# Editing a nanobody against cytochrome c556

The target is cytochrome c556 from Rhodobacterales.

Target sequence: MRKLTILSAAVILSGGVALAQQDPLEAAVEARQSHMELQGMMVGVLGGMARGNMEYDAETAQAAADNLAALASMSHRFYWPEGTAAGEIEDSRALPAIWENPEEFQAHVDQLDEAAAGLVQVAGDGLEAMQAGLGPVGQACGSCHEDFRQSDN

Starting nanobody (both chains are numbered sequentially): QVQLQESGGGLVQAGGSLRLSCTASGRYFFFRIMGWFRQAPGKDREFVAAIDMFTGKTDNAGSVKGRFTISRDNAKNTVYLQMNSLKPEDTAVYYCAAGWGPGTSRESDYRYWGQGTQVTVSS

Here is the predicted structure of the unmutated complex.
Amino acid sequence: MRKLTILSAAVILSGGVALAQQDPLEAAVEARQSHMELQGMMVGVLGGMARGNMEYDAETAQAAADNLAALASMSHRFYWPEGTAAGEIEDSRALPAIWENPEEFQAHVDQLDEAAAGLVQVAGDGLEAMQAGLGPVGQACGSCHEDFRQSDN
Amino acid sequence: QVQLQESGGGLVQAGGSLRLSCTASGRYFFFRIMGWFRQAPGKDREFVAAIDMFTGKTDNAGSVKGRFTISRDNAKNTVYLQMNSLKPEDTAVYYCAAGWGPGTSRESDYRYWGQGTQVTVSS
Repeated sequence: MRKLTILSAAVILSGGVALAQQDPLEAAVEARQSHMELQGMMVGVLGGMARGNMEYDAETAQAAADNLAALASMSHRFYWPEGTAAGEIEDSRALPAIWENPEEFQAHVDQLDEAAAGLVQVAGDGLEAMQAGLGPVGQACGSCHEDFRQSDN
Repeated sequence: QVQLQESGGGLVQAGGSLRLSCTASGRYFFFRIMGWFRQAPGKDREFVAAIDMFTGKTDNAGSVKGRFTISRDNAKNTVYLQMNSLKPEDTAVYYCAAGWGPGTSRESDYRYWGQGTQVTVSS
């Protein structure tokens, strides 16, 4: 005498996961800001060693330079849709000049890419070599922010 | 956004001393060089002293050599100008400046500038 007990009523209450649908323009702003934060972290590690705030470590310097170069080489294709300037999206600091002068903006992006590629060549070769390679990186970051970032923030 | 904030200016008697400070603030940056320029009334702005924030190497204008000492505190993003044996000729607005080098003594070597602090040396 076998009683077959079937207890396999998994009621999948498909609570649709309430997906937080983000506006594509807000998503682009968040993405580019996150990209800039990652670049800033790598520059901060290198700058800390360059200024004597941390001991130089060749492996650490090389890893930070490699990450910066990877980030700097990424396409900006998805980051800068129209309608995302400061005043158009709440957290955006981007000046309208980015869309008015796209070739000049791209030139700054390319400047950082070139500077990061140069830094990769020297970052692990000692403190003095890393210090020399870091100058162009700082200049690229500074010049872009002066031209294309809202100044009082 | 980079800001340079000078402090420490004021009125001092000839032969006295002052110490100027300049603190840099801003996101994700460092400066290779920081320095001081000054502008006396009716004169062009002139170089005073600079320091390599990476190595600590300094450069001083001849007119202040031996009297002024520039130094740094990288943990605070701050540069100092210790001014000793002050003369009436040192009266000027003193400007902090920051940049990437490699040059140190020309205004064009510096990207960012403070608003200036007045130093007045009375006889």

Every structure and outcome here comes from computational models of the complex, and none is measured.

## Step 1: Y28->F and F54->L

Relative to the starting design, Y28->F with F54->L greatly weakens the predicted association. Y28, in CDR1, lies against target E37 and G40, while F54, in CDR2, covers target A50, R51 and Q131. Without the hydroxyl of one and the ring of the other, the nanobody has no reliable pose. Both edits are dropped.

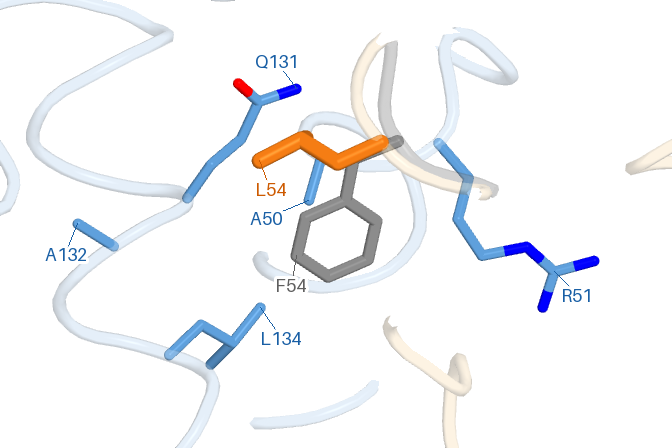
F54->L laid onto the earlier pose near target A50, R51, Q131 and L134, with the old side chain gray, the new one orange and target residues blue. In every panel, a dashed line is a polar contact in that particular model; some don't hold up in repeat predictions, and the text doesn't count them.

## Step 2: F31->E

F31->E improves predicted binding. F31 has no lasting contact, whereas E31 hydrogen bonds to target R51 through its own backbone. CDR1 also resettles: R27 forms a salt bridge with target E37, F29 meets R51, and F30 leaves V43, L134 and G138 for G44. The gain may therefore reflect how the loop sits more than any charge pairing by E31. This becomes the best design so far.

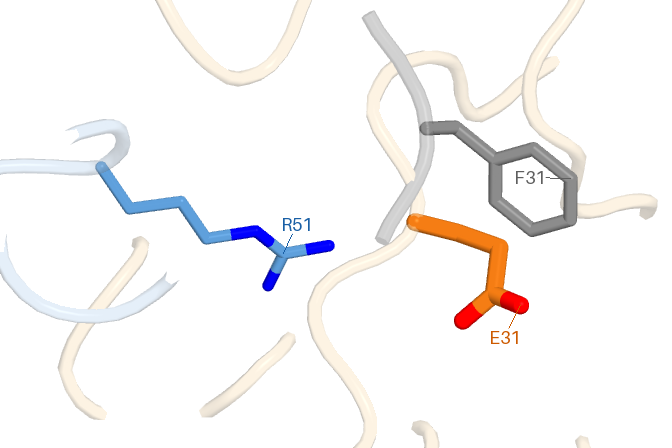
F31->E beside target R51.

## Step 3: Y112->V

The modelled interaction between the target and the Y112->V variant is essentially unaffected. Y112, in CDR3, only grazes target R149, so little seems to be lost when valine falls out of contact. Y112 stays.

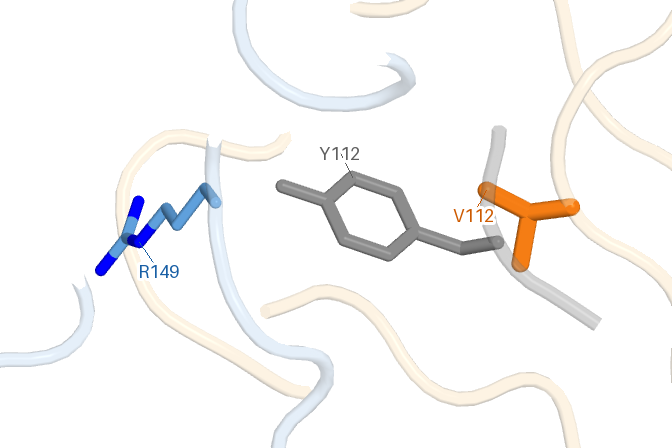
Y112->V beside target R149.

## Step 4: F54->R and W100->H

Against the best design so far, F54->R with W100->H sharply weakens the computed association. F54 rests on target A50, R51, Q131 and L134, and W100, in CDR3, on L134, G138 and Q139. The variant has no dependable pose. Arginine brings a like charge toward R51 and histidine offers less nonpolar surface, so either could be responsible. Neither is kept.

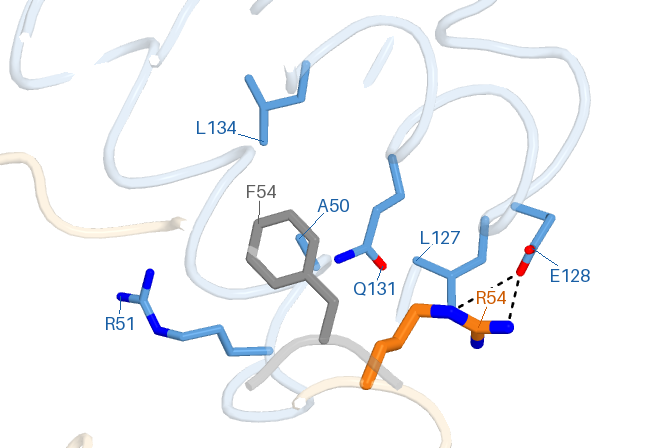
F54->R among target A50, R51, Q131 and L134.

## Step 5: E31->F and G56->D

E31->F with G56->D severely weakens predicted binding. Position 31, which bonds to target R51 as glutamate, reverts to its starting residue, and the model can no longer place the nanobody with confidence. Since the starting design does dock with F31, suspicion falls on D56. G56 makes no steady contact, but CDR2 may need its backbone freedom. Both edits are discarded.

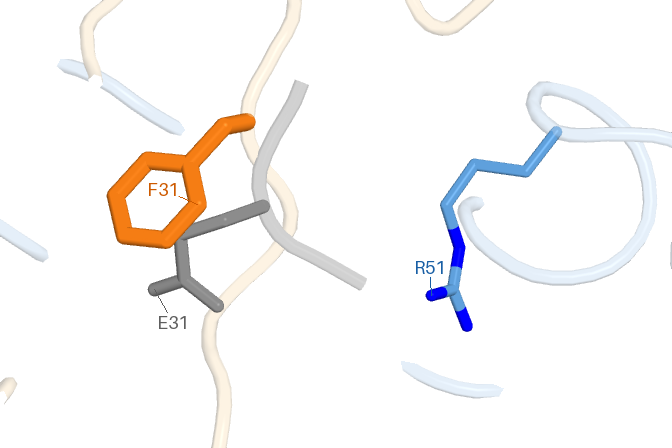
E31->F beside target R51.

## Step 6: T55->A and P102->R

The predicted interaction suffers in the T55->A, P102->R variant. Neither residue at 55 holds a contact, and R102 lies more fully against target Q139 than proline does. The contacts do not explain the decline, though losing proline might loosen CDR3. The pair is dropped.

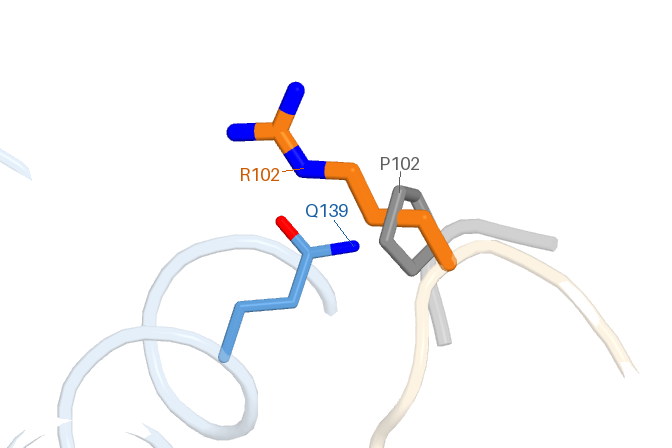
P102->R beside target Q139.

## Step 7: Y28->W and G101->A

Compared with the best design so far, Y28->W with G101->A leaves the computed association about the same. Tryptophan keeps tyrosine's contacts with target G40 and M41 and extends to G44, while position 101 just brushes Q139 either way. Binder F30 gains target R51 and W100 gains G135, but F54 loses L134. The larger ring appears to fit without net benefit, and neither edit is adopted.

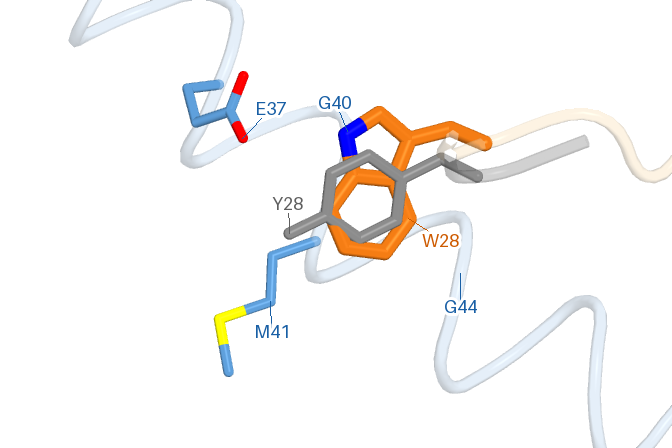
Y28->W against target E37, G40, M41 and G44.

## Step 8: F54->T and T55->H

F54->T with T55->H is predicted to weaken binding greatly, leaving no credible pose. T55 has no steady contact to lose, but a small, polar threonine at 54 can hardly span target A50 to L134 as phenylalanine does. Leucine, arginine and threonine there have now all accompanied a lost pose, which suggests the ring matters, although each came with a second edit. F54 and T55 stay.

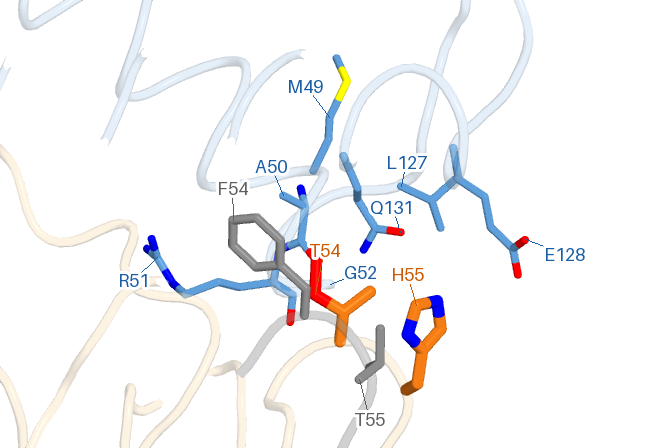
F54->T and T55->H near target A50, R51, E128 and Q131.

## Step 9: R27->Y

The modelled interaction of the R27->Y variant is virtually unchanged. The salt bridge to target E37 goes, and tyrosine finds no stable partner. Binder F30 trades target G44 and G48 for V43, W100 gains G135, and F54 loses L134. The bridge seems dispensable in this setting, but with nothing gained, R27 remains.

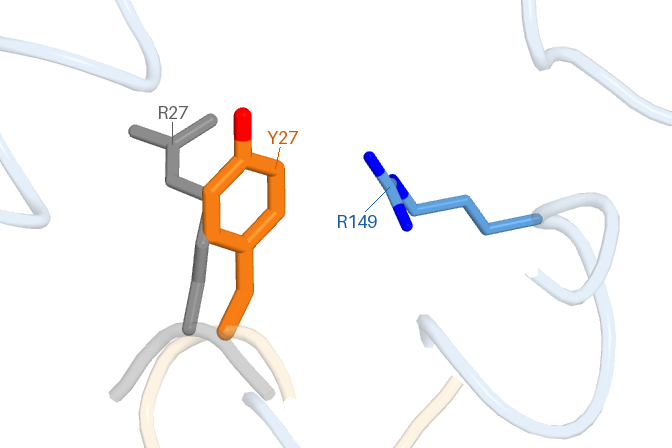
R27->Y with target R149, the old binder laid onto the new pose.

## Step 10: Y28->F and R111->S

Relative to the best design so far, Y28->F with R111->S strengthens the predicted association. F28 keeps target G40 and M41 and adds E37. R111, in CDR3, lies on target G142 and H145 but puts its positive charge near R149. Serine only skims G142 and E146, and neighboring Y112 now hydrogen bonds to R149. Relief of repulsion is plausible, though the edits are not separated. Both are carried forward, and this tolerance of F28 points toward F54->L as the trouble in step 1.

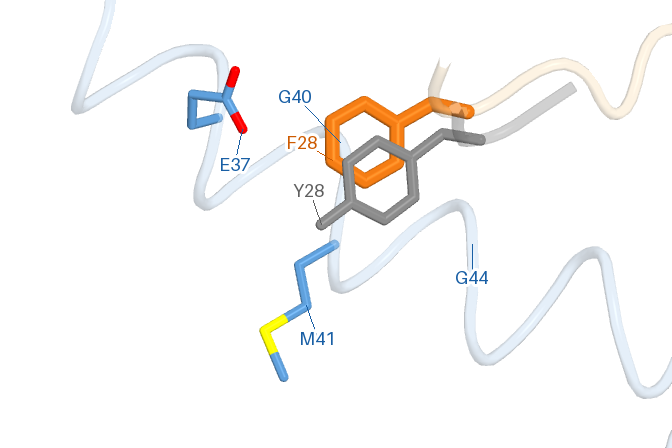
Y28->F against target E37, G40, M41 and G44.

## Step 11: F29->I and M53->F

F29->I with M53->F weakens computed binding. Both positions lean on target R51; I29 largely withdraws, while F53 keeps the contact. Binder F30 slides from target G44, G47 and G48 to V43, and new contacts from R27 to E37 and W100 to G135 evidently do not compensate. A rigid ring may suit position 53 less than flexible methionine, but that is untested alone. Neither edit is kept.

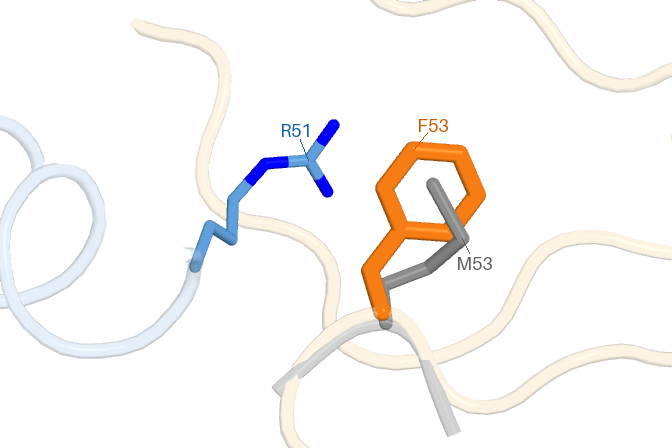
M53->F beside target R51.

## Step 12: E31->K and R32->M

The predicted interaction suffers badly in the E31->K, R32->M variant, which has no trustworthy pose. Lysine puts a positive charge where E31 bonds to target R51, and methionine cannot reproduce R32's hydrogen bond to the backbone of target Q131. Either change could unseat CDR1, and both are discarded.

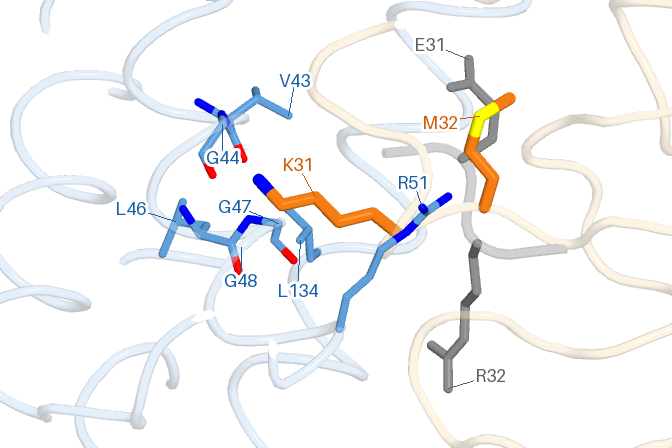
E31->K and R32->M laid onto the earlier pose near target V43, G47, R51 and L134.

## Step 13: R27->L and Y112->V

Against the best design so far, R27->L with Y112->V weakens the modelled association. The salt bridge to target E37 and the hydrogen bond to R149 both vanish, although framework N74 gains a backbone hydrogen bond to target N53. Y112->V was neutral in step 3, but the tyrosine has since acquired a bond to lose, which may account for the difference. R27 and Y112 stay.

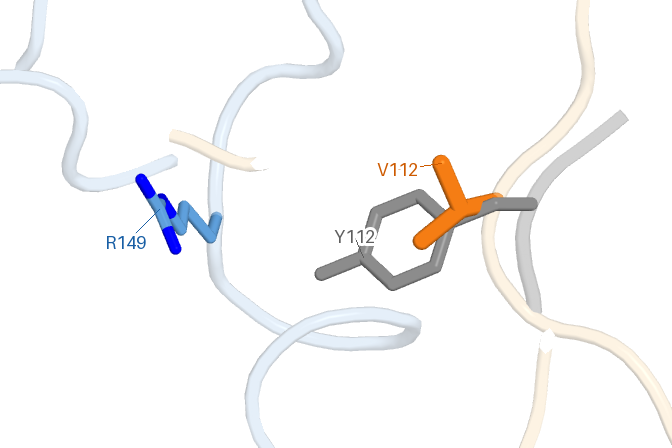
Y112->V near target R149.

## Step 14: F29->D and P102->S

F29->D with P102->S weakens predicted binding. Despite its opposite charge, D29 scarcely reaches target R51, where F29 packs, and serine gives up proline's contact with Q139. The pose shifts, with binder F28 leaving target M41 and F30 moving from G44 and G48 to V43 and G138. As in step 6, a decline accompanies losing proline, without proving it the cause. The pair is dropped.

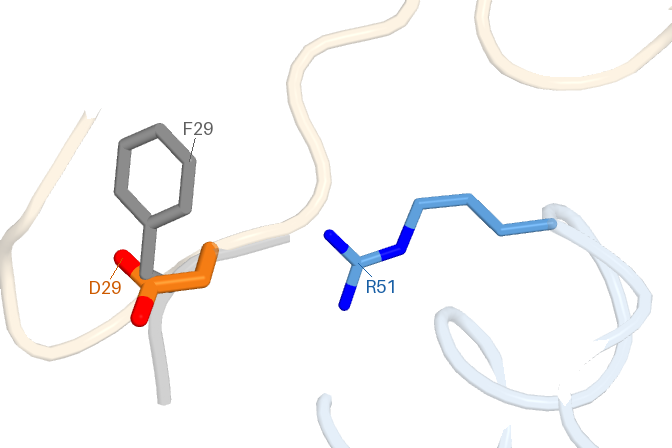
F29->D beside target R51.

## Step 15: F28->N and M53->E

The computed interaction suffers greatly in the F28->N, M53->E variant. Asparagine retains target G40 but loses E37 and M41. E53 adds a salt bridge to the contact with target R51, yet binder R32 loses its bond to Q131 and N74 no longer packs on R51. The new charge pair apparently cannot make up for these losses, and neither edit survives.

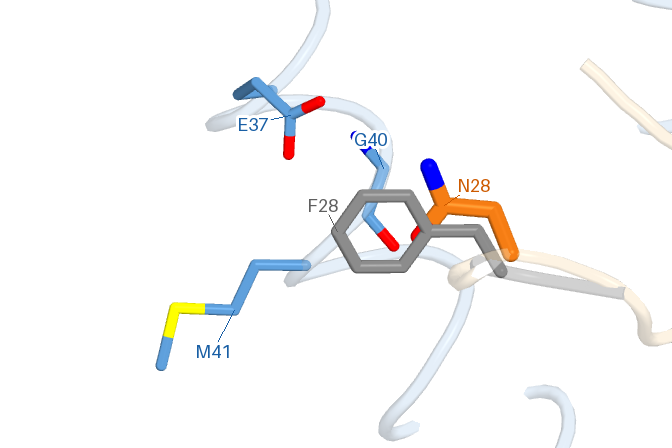
F28->N near target E37, G40 and M41.

## Step 16: F29->I and F30->S

Compared with the best design so far, F29->I with F30->S strengthens the predicted association. I29 makes only glancing contact with target R51, and S30 keeps just G47 of the G44, G47 and G48 surface that F30 covers. Binder N74 gains a backbone hydrogen bond to target N53. Perhaps less bulk lets CDR1 settle on this glycine-rich helix. F29->I also appeared in the weaker step 11, so its partner seems to matter. Both edits are carried forward.

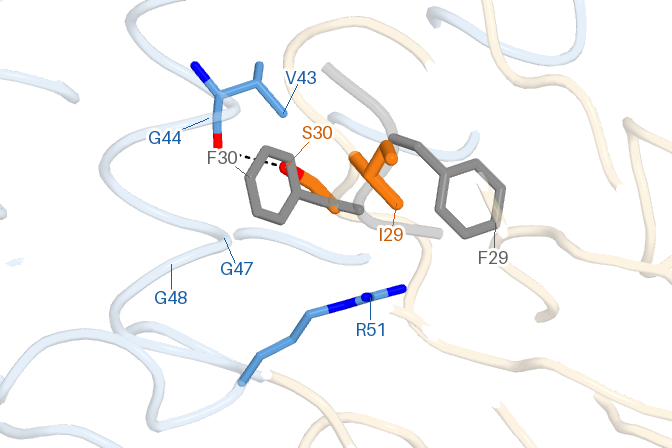
F30->S and F29->I along target V43, G44, G47, G48 and R51.

## Step 17: F28->Y and Y112->F

F28->Y with Y112->F has no appreciable effect on predicted binding. Y28 adds a hydrogen bond to target E37 and a contact with G44, while F112 loses the bond to R149 and only grazes it. The gain and loss may cancel, or both may be small. Neither edit is adopted.

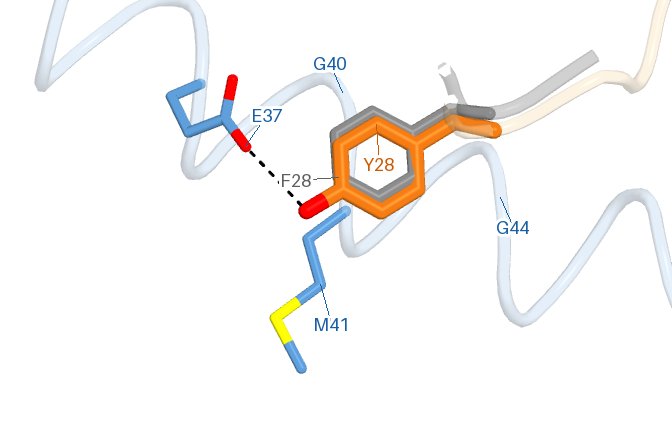
F28->Y against target E37, G40, M41 and G44.

## The final design and what the target wants

The best design overall comes from step 16 and carries Y28->F, F29->I, F30->S, F31->E and R111->S. It has a confidently modelled interface and is predicted to bind far better than the start.

Final sequence: QVQLQESGGGLVQAGGSLRLSCTASGRFISERIMGWFRQAPGKDREFVAAIDMFTGKTDNAGSVKGRFTISRDNAKNTVYLQMNSLKPEDTAVYYCAAGWGPGTSRESDYSYWGQGTQVTVSS

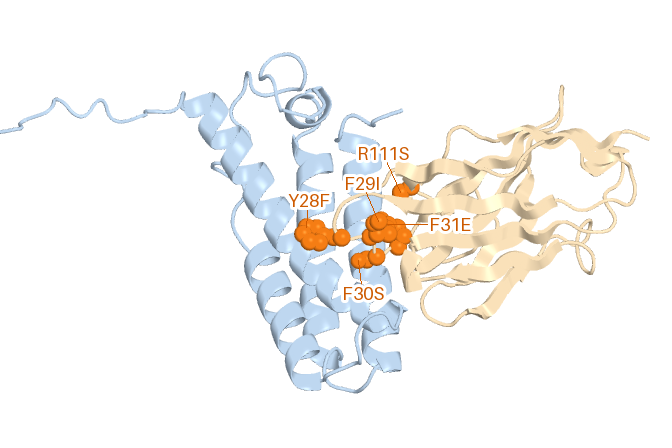
The final complex, with the target pale blue, the binder pale orange and side chains that differ from the start as orange spheres.

The predictions favor aromatic side chains on the target's helical surfaces, where glycine and alanine leave room for a ring. Binder position 28 accepts F, Y or W over target G40 and M41, F54 covers A50 through to L134, and W100 lies across V43, L134, G138 and Q139. Between these rings, the leaner I29 and S30 are favored as a pair.

Target R51 is the polar hub, hydrogen bonded by the backbone of binder E31 and by framework N74 and N77, with M53 packed against it. Binder R32 bonds to the backbone of target Q131, while R27 pairs with E37 and Y112 with R149, the latter two apparently less critical individually. The models also favor keeping G56 and P102 and having a small, neutral residue at 111.

They argue against removing the rings at 28, 54 or 100, against extra positive charge facing target R51 or R149, and against giving up packing for a hoped-for salt bridge. Most of this rests on paired edits, so the preference at any one position remains an inference.